Target, a HEPN domain-containing protein from Chloroflexota: MFDLTIQNAINLELNRAETARSSANEGMARVCARRAAGIAIRALFTAAGEAILDPSAYVLLARLQALESTPAEIKTIAGNLLTRVNPDYTLPSQTDLIAQARILIEWAGKQIKGEHFD

Starting binder, a 92-residue minibinder: QQQLKQELLKLYKKGYKKIEGAKNKKQLEKALDEQKKEISKIKEKSGSKSIDKIEELFKEHIKELKNIKQSELMDLIDMVNYDFLKAILKVN

Here is the predicted structure of the unmutated complex.
């Protein structure tokens, strides 16, 4: 479970993502979804005792994806969130990055809650 | 007009490398300004309202650039390229 300040920051980015999508601004929706996931991952690594100074969501997602202990489903979601548009004249797949971010965020919160045993 | 779309796609591909390669806000701003100038040249020839929207997107991204942290640079780069390509694909 994230503390209240962290949960509020995550919710703010998720709300921004939903608002951007409803305004047909999918580029911003993708950015905000990635940012929300980054906040959750930072909280996860901090709870595990790591000193994380880099605020970049890309770095956090890449690090999470590289960990052997990260579940395969979460590695796949991290890869989708890391996906960038490229010069091939094709927009990235229509994977719902907001929904995938929510799955990753929920998973991250459960890892923190599981560490909070007496 | 199909030729307009092809011209814009070529510009997208050319600008993608410059925008993607930007290491800081100053480099990104320069790449965005250069791209906006090229779009304006194409606009003068066509007069398409789709070109007007593309110019407005770049103005908005340059404004957003002033408000972001260095750590958010890659997010803005991805948004710029996504929005530009999406707008080009809607031309005609």
């Amino acid at each position: 479970m994230f503390d209240l300040t962290i949960q509020n920051a995550i919710n703010l980015e998720l709300n921004r993502a939903e608002t951007a999508r409803s305004s047909a601004n999918e580029g911003m929706a993708r950015v905000c979804a990635r940012r929300a996931a980054g906040i959750a991952i930072r909280a996860l690594f901090t709870a595990a005792g790591e000193a994380i100074l880099d605020p970049s969501a890309y770095v956090l997602l890449a690090r999470l994806q590289a960990l052997e202990s990260t579940p395969a489903e979460i590695k796949t979601i991290a890869g989708n969130l890391l996906t960038r548009v490229n010069p091939d004249y094709t927009l990235p797949s229509q994977t719902d990055l907001i929904a995938q971010a929510r799955i990753l965020i929920e998973w991250a919160g459960k890892q923190i809650k599981g560490e909070h045993f007496d | 007009q199909q030729q307009l779309k092809q011209e814009l796609l070529k510009l997208y591909k050319k600008g993608y490398k410059k925008i993607e390669g930007a290491k800081n806000k100053k480099q990104l701003e320069k790449a965005l300004d250069e791209q906006k100038k090229e779009i304006s040249k194409i606009k003068e020839k066509s007069g398409s309202k789709s070109i007007d929207k593309i110019e407005e997107l770049f103005k908005e991204h340059i404004k957003e650039l002033k408000n972001i942290k260095q750590s958010e640079l890659m997010d803005l780069i991805d948004m710029v390229n996504y929005d530009f390509l999406k707008a080009i694909l809607k031309v005609n």

The site on the target combines a helical surface, bearing G27, M28, V31, Y58 and the arginines R30, R34 and R35, with neighbouring loops, chiefly the stretch from T83 to P92. The binder faces it with helices 1 and 4.

Every structure and binding outcome here is computed, not measured. Each mutant is made from the working design, the best so far, and compared with it.

## Mutant 1

Q: How does L9F+N81Q alter the way the binder recognises the target?

A: Predicted recognition improves. On helix 1, F9 rests against target Y89 as leucine did, now offering ring against ring. On helix 4, N81 only grazed target V85, whereas glutamine, one carbon longer, settles against it. Either closer fit could account for the gain. Both replacements enter the working design.

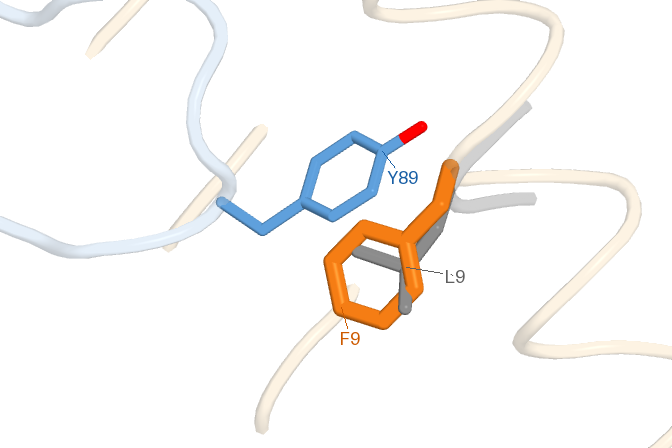
L9F beside target Y89, with the old side chain in gray, the new one in orange and the target in blue. Dashes in these pictures mark polar contacts in a single prediction; a bond that most other predictions lack is treated as absent in the text.

## Mutant 2

Q: Is E20Y+D78E likely to make the binder stickier toward the target?

A: No, it is predicted to be far less sticky, and no reliable complex emerges. In the working design, E20 forms a salt bridge with target R84, and D78 pairs with target R30, R34 and R84. Tyrosine removes the charge at 20. Glutamate keeps it at 78 but reaches further, which may misplace it among the arginines. Neither is kept.

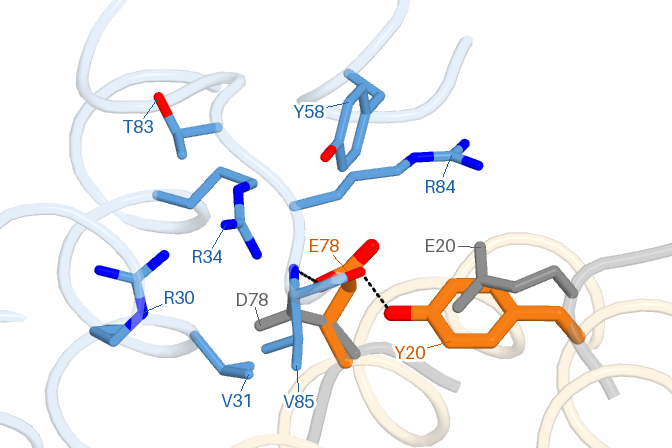
D78E and E20Y with target R30, R34 and R84.

## Mutant 3

Q: What does K10W+M74Q+D75H do to binding?

A: It weakens predicted binding. H75 lies against target V31, R34 and Y58 but gives up the aspartate's salt bridge to target R35, a plausible cost. Q74 still meets target Y58, though with a more polar side chain, and W10 is as peripheral as the lysine was. Binder D83 gains a hydrogen bond to the target backbone while K86 loses one. The working design stands.

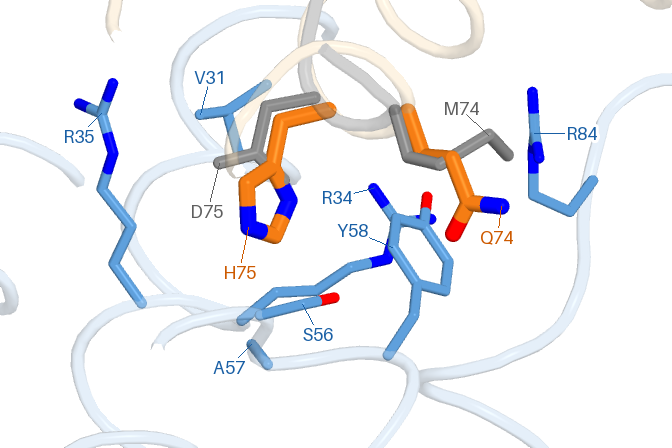
D75H and M74Q near target V31, R34, R35 and Y58.

## Mutant 4

Q: Does K13I+M74F+M79H sacrifice binding strength?

A: Yes, a great deal in the prediction, which cannot place the binder with confidence. Binder K13 lay along target Y89, M74 against target Y58, and M79 over target G27 and M28. All are flexible chains that can mould to a surface, so their stiffer replacements may fit poorly. The mutant is dropped.

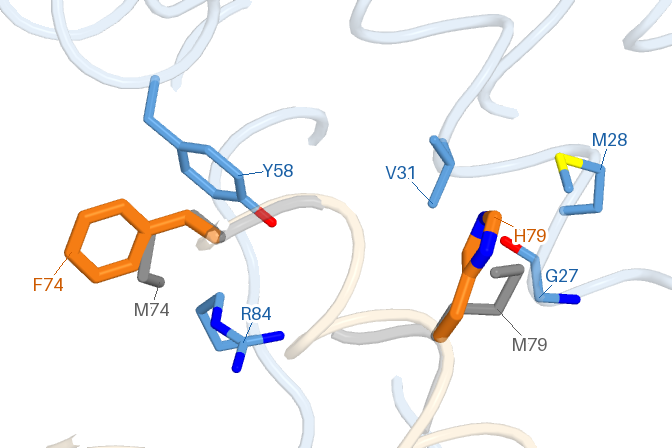
M79H and M74F, laid onto the earlier design's pose, with target G27, M28 and Y58.

## Mutant 5

Q: How does Y16V+S71D alter the way the binder recognises the target?

A: Modelled recognition worsens. Binder Y16 covered target V85, N86 and P87 and hydrogen-bonded to the V85 backbone; the short valine makes no lasting contact. D71, at the start of helix 4, brings a negative charge close to target D54. Lost packing and repulsion could both contribute, despite a new salt bridge from binder D75 to target R34. Neither replacement stays.

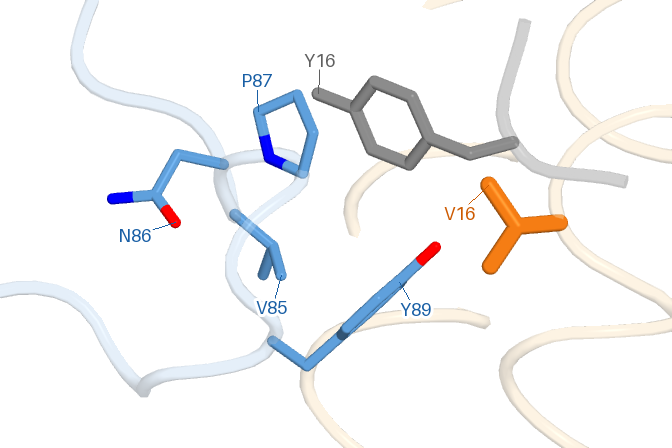
Y16V beside target V85, N86 and P87.

## Mutant 6

Q: Is N24T+M79L+L89H likely to make the binder stickier toward the target?

A: Yes, it is predicted to be stickier. H89, late in helix 4, keeps the leucine's contact with target L91 and adds a hydrogen bond to the backbone of target Y89. L79 covers target G27 and M28 as methionine did, and T24 sits in a loop off the interface. Binder D75 gains a salt bridge to target R34, while D78 lets go of target R84. The added hydrogen bond is a plausible benefit, though it is not tested alone. All three are carried forward.

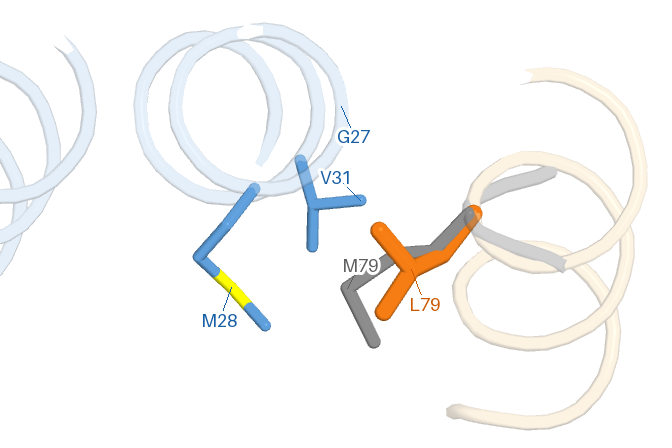
M79L with target G27, M28 and V31.

## Mutant 7

Q: What does Q1M+I39A do to binding?

A: Nothing notable; predicted binding holds steady. Neither the binder's first residue nor position 39 in helix 2 has lasting contact with the target, before or after. Binder L85 picks up target T90, to no evident benefit. The working design is unchanged.

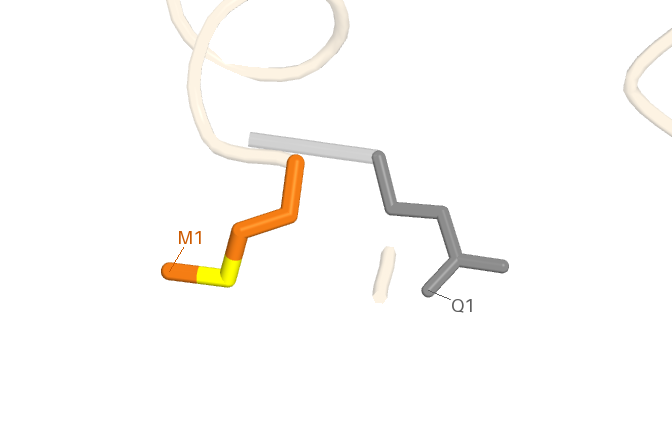
Q1M, with no target residue near enough to draw.

## Mutant 8

Q: Does Q2S+D33K+V91I sacrifice binding strength?

A: No, computed strength is preserved. These positions, in helix 1, helix 2 and the binder's tail, all stay clear of the target, which probably explains why even a charge reversal is tolerated. With no gain, the mutant is not adopted.

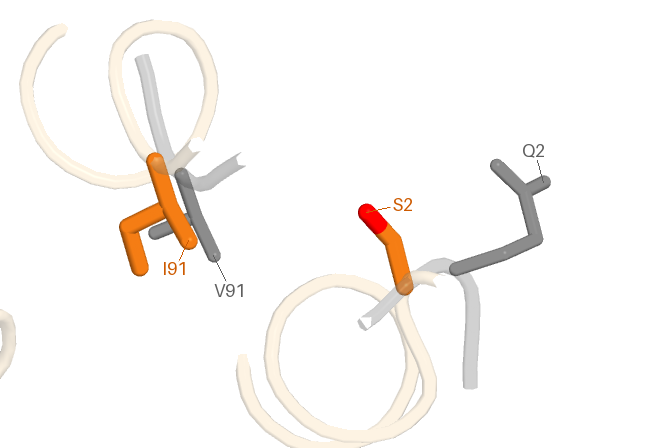
Q2S and V91I, with no target residue close enough to show.

## Mutant 9

Q: How does F9I+M74F alter the way the binder recognises the target?

A: Recognition is predicted to worsen. I9 still touches target Y89, but without an aromatic face. F74 packs against target Y58 and R84, yet the backbone hydrogen bond from position 74 to R84 disappears. Other contacts reshuffle, with binder K13 leaving target Y89 and K86 leaving target L91. The bulkier ring at 74 may disturb the fit, or the ring at 9 may be missed. Both are discarded.

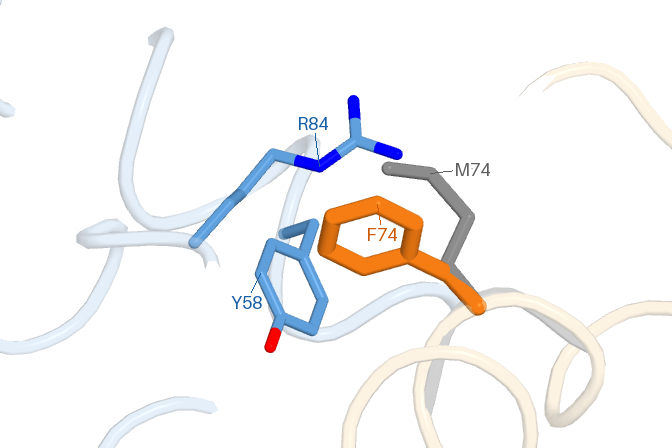
M74F between target Y58 and R84.

## Mutant 10

Q: Is F9I+Y16K likely to make the binder stickier toward the target?

A: No, it is expected to be much less sticky. I9 again reaches target Y89, but K16 merely brushes target V85, losing the tyrosine's packing and backbone hydrogen bond. Binder Y12 also comes away from target N86 and P87. Since F9I appears in the milder mutant 9 too, suspicion falls on Y16K, and the two tyrosines may hold this loop together. The working design keeps F9 and Y16.

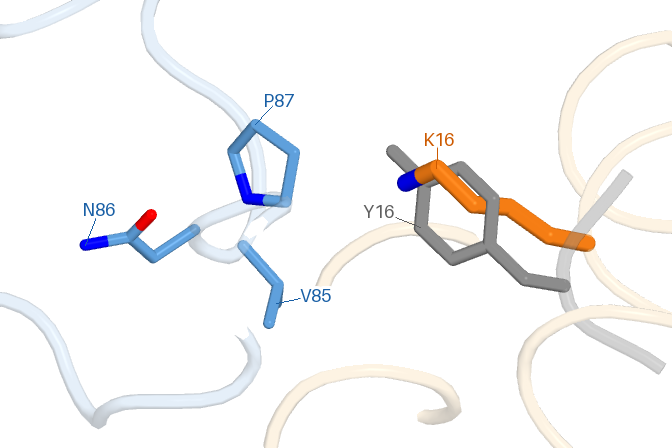
Y16K beside target V85, N86 and P87.

## Mutant 11

Q: What does F9K+D78K+D83R do to binding?

A: It sharply weakens predicted binding, leaving no trustworthy arrangement of the pair. K78 puts a positive charge where aspartate paired with target R30 and R34, so repulsion is a likely cause. K9 removes the ring next to target Y89, and R83 adds more positive charge at the rim near target N25 and G27. None is retained.

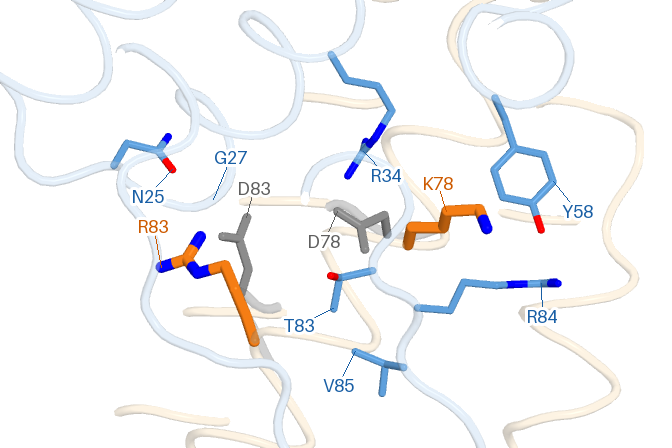
D78K and D83R with target N25, G27, R34 and R84.

## Mutant 12

Q: Does Y12F+L79E+L85E sacrifice binding strength?

A: Yes, modelled strength falls steeply, and the binder shifts position. F12 lacks the hydroxyl that could bond to the backbone of target N86, and it loses steady contact altogether. E79 keeps target G27 but not M28. E85 scarcely reaches target Y89, where leucine nestled against Y89 and L91. Charges are probably ill suited to these greasy patches. Binder F9, K13 and Y16 lose contacts too, and the mutant is set aside.

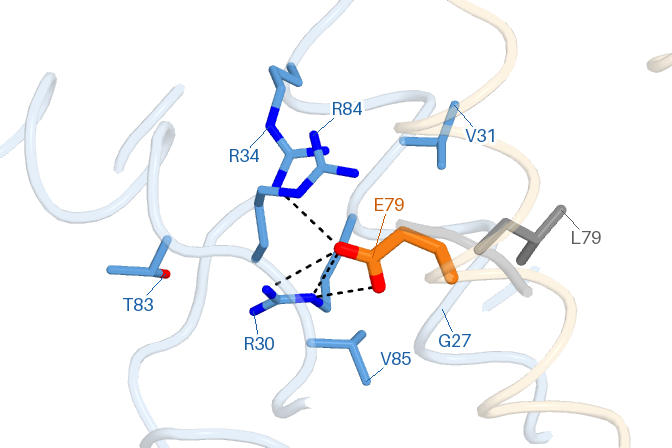
L79E near target G27, R30 and V31.

## Mutant 13

Q: How does E20Q+D75F+L85E alter the way the binder recognises the target?

A: Predicted recognition becomes far worse, with no dependable docking. Q20 resembles glutamate but has no charge to offer target R84, and F75 cannot form the aspartate's salt bridges to target R34 and R35. E85 again puts an acid in place of the leucine next to target Y89 and L91. Any of these could be responsible, and none goes forward.

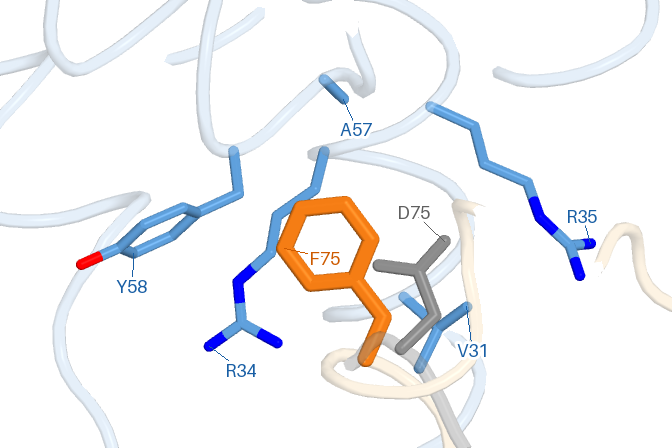
D75F with target V31, R34, R35 and Y58.

## Mutant 14

Q: Is K13F+E64M+Y82G likely to make the binder stickier toward the target?

A: No, it is predicted to be far less sticky, and its placement is uncertain. Binder Y82 spans the target's helix (E26, G27, R30) and loop (V85, L91, P92). Glycine removes that whole side chain and tends to loosen helices, making it the leading suspect. The other replacements alter K13, beside target Y89, and E64 in helix 3, which only skims target M28. The working design remains.

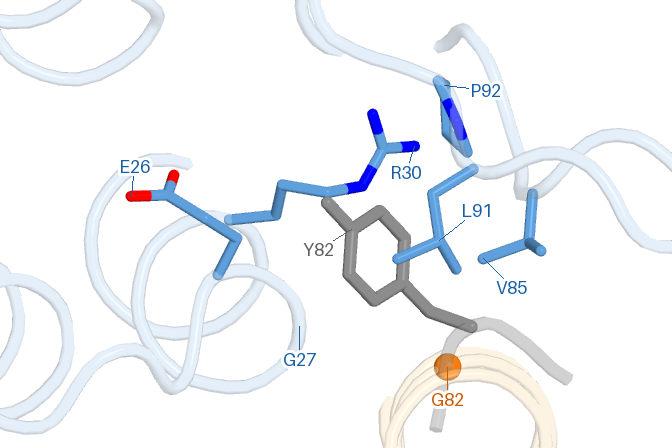
Y82G among target E26, G27, R30, V85, L91 and P92.

## Mutant 15

Q: What does D78T+D83L do to binding?

A: It greatly weakens computed binding, and no convincing complex forms. Threonine is close to aspartate in size but cannot make salt bridges to target R30 and R34. Binder D83 has only glancing contact with target N25 and G27, so position 78 seems the likelier cause, although both replacements remove negative charge. Neither is kept.

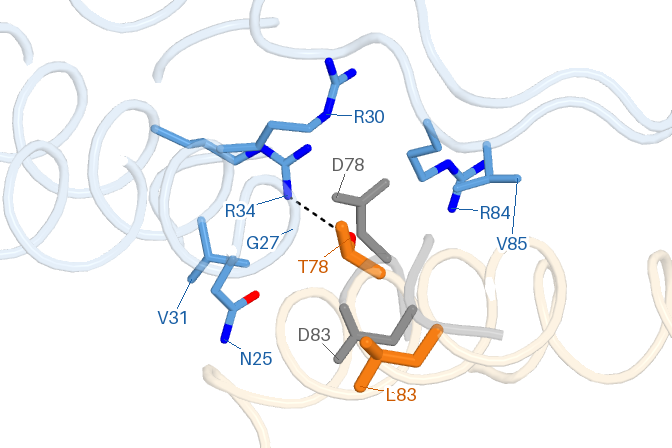
D78T and D83L with target N25, G27, R30 and R34.

## Mutant 16

Q: Does Q2S+I62L+E64M sacrifice binding strength?

A: No, predicted strength improves. The contacts do not explain why: S2 and L62 stay away from the target, and M64 skims target M28 just as glutamate did. An effect on the binder's own fold, perhaps through helix 3, is possible. The result also suggests that E64M was not the main problem in mutant 14. All three join the working design.

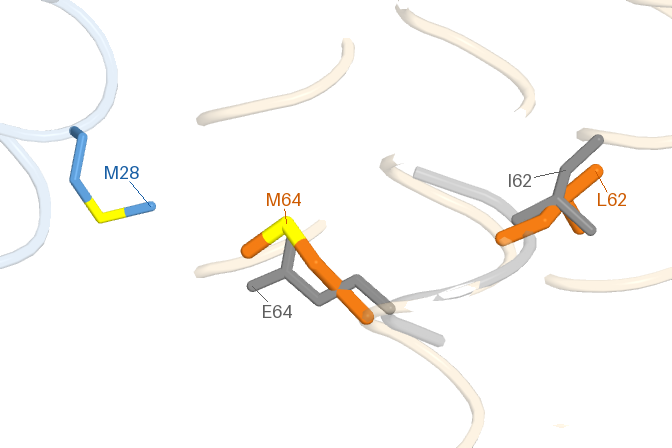
E64M and I62L near target M28.

## Mutant 17

Q: How does E20A+L79I+Y82E alter the way the binder recognises the target?

A: Modelled recognition worsens drastically, and the binder finds no clear seat. A20 cannot pair with target R84. E82 trades the broad tyrosine ring for a charge beside target E26 and the nonpolar V85, L91 and P92. I79 stays hydrophobic but branches nearer the backbone, which may fit less well over target G27. The effects cannot be separated, and the mutant is dropped.

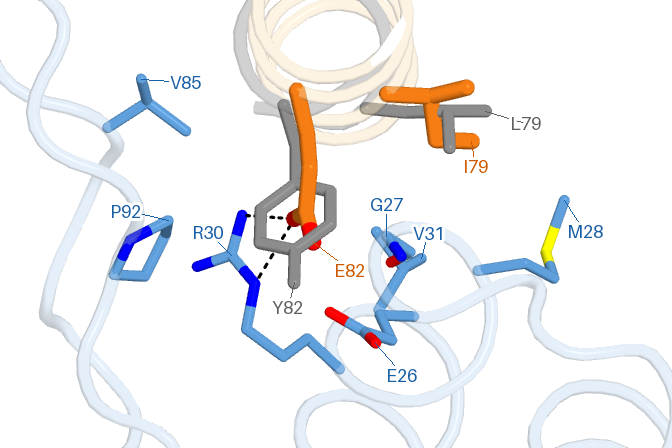
Y82E and L79I with target E26, G27, M28, V85 and P92.

## Mutant 18

Q: Is E20W+D75E+D83L likely to make the binder stickier toward the target?

A: No, it is expected to be much less sticky, with no credible bound structure. W20 removes the salt bridge to target R84, and L83 removes an acid from the rim. E75 keeps its charge, but may be too long to sit against target V31 while pairing with R34 and R35. The working design is left as it is.

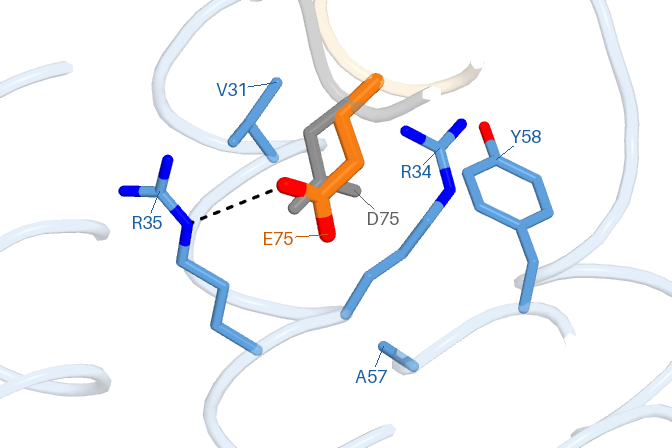
D75E with target V31, R34 and R35.

## Mutant 19

Q: What does D78F+L79W+D83G do to binding?

A: It weakens predicted binding severely, and the complex cannot be modelled reliably. F78 takes away the charge that met target R30 and R34. W79 may be too large for the close approach to target G27 and M28, and G83 may destabilise helix 4. None is carried forward.

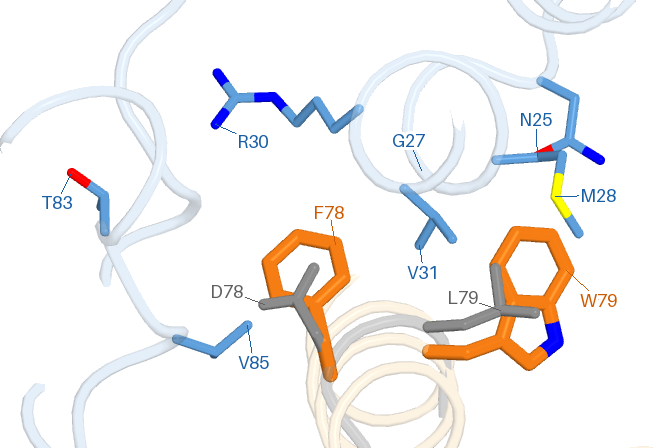
D78F and L79W with target G27, M28, R30 and V31.

## The final design

The best design overall is mutant 16, which differs from the start by Q2S+L9F+N24T+I62L+E64M+M79L+N81Q+L89H. It is predicted to bind far better than the starting binder, and its interface is modelled with confidence.

Final sequence: QSQLKQELFKLYKKGYKKIEGAKTKKQLEKALDEQKKEISKIKEKSGSKSIDKIEELFKEHLKMLKNIKQSELMDLIDLVQYDFLKAIHKVN

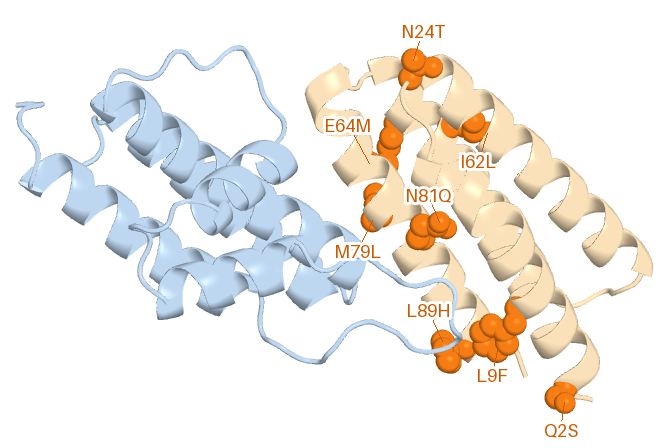
The final complex, with the target in pale blue, the binder in pale orange and the side chains changed from the start as orange spheres.

## What this target wants

Every mutant combines replacements, so preferences at single positions are inferences. The predictions favor acids facing the target's arginines: binder D78 for R30 and R34, D75 for R34 and R35, and E20 for R84. Every mutant altering one of these fares worse, even when aspartate merely becomes glutamate.

They also favor aromatic rings along the target's loop. Binder Y12 and Y16 combine packing with hydrogen bonds to its backbone, F9 meets target Y89, and Y82 bridges loop and helix. Moderate nonpolar side chains suit binder positions 74 (methionine), 79 (leucine or methionine) and 85 (leucine). Binder Q81 against target V85 and H89 bonding to the backbone of target Y89 both arrive in improved mutants.

The predictions argue against positive charge at binder position 78, acids at 79, 82 and 85 or next to target D54, bulky rings at 74 and 79, and removing the tyrosines at 12, 16 and 82.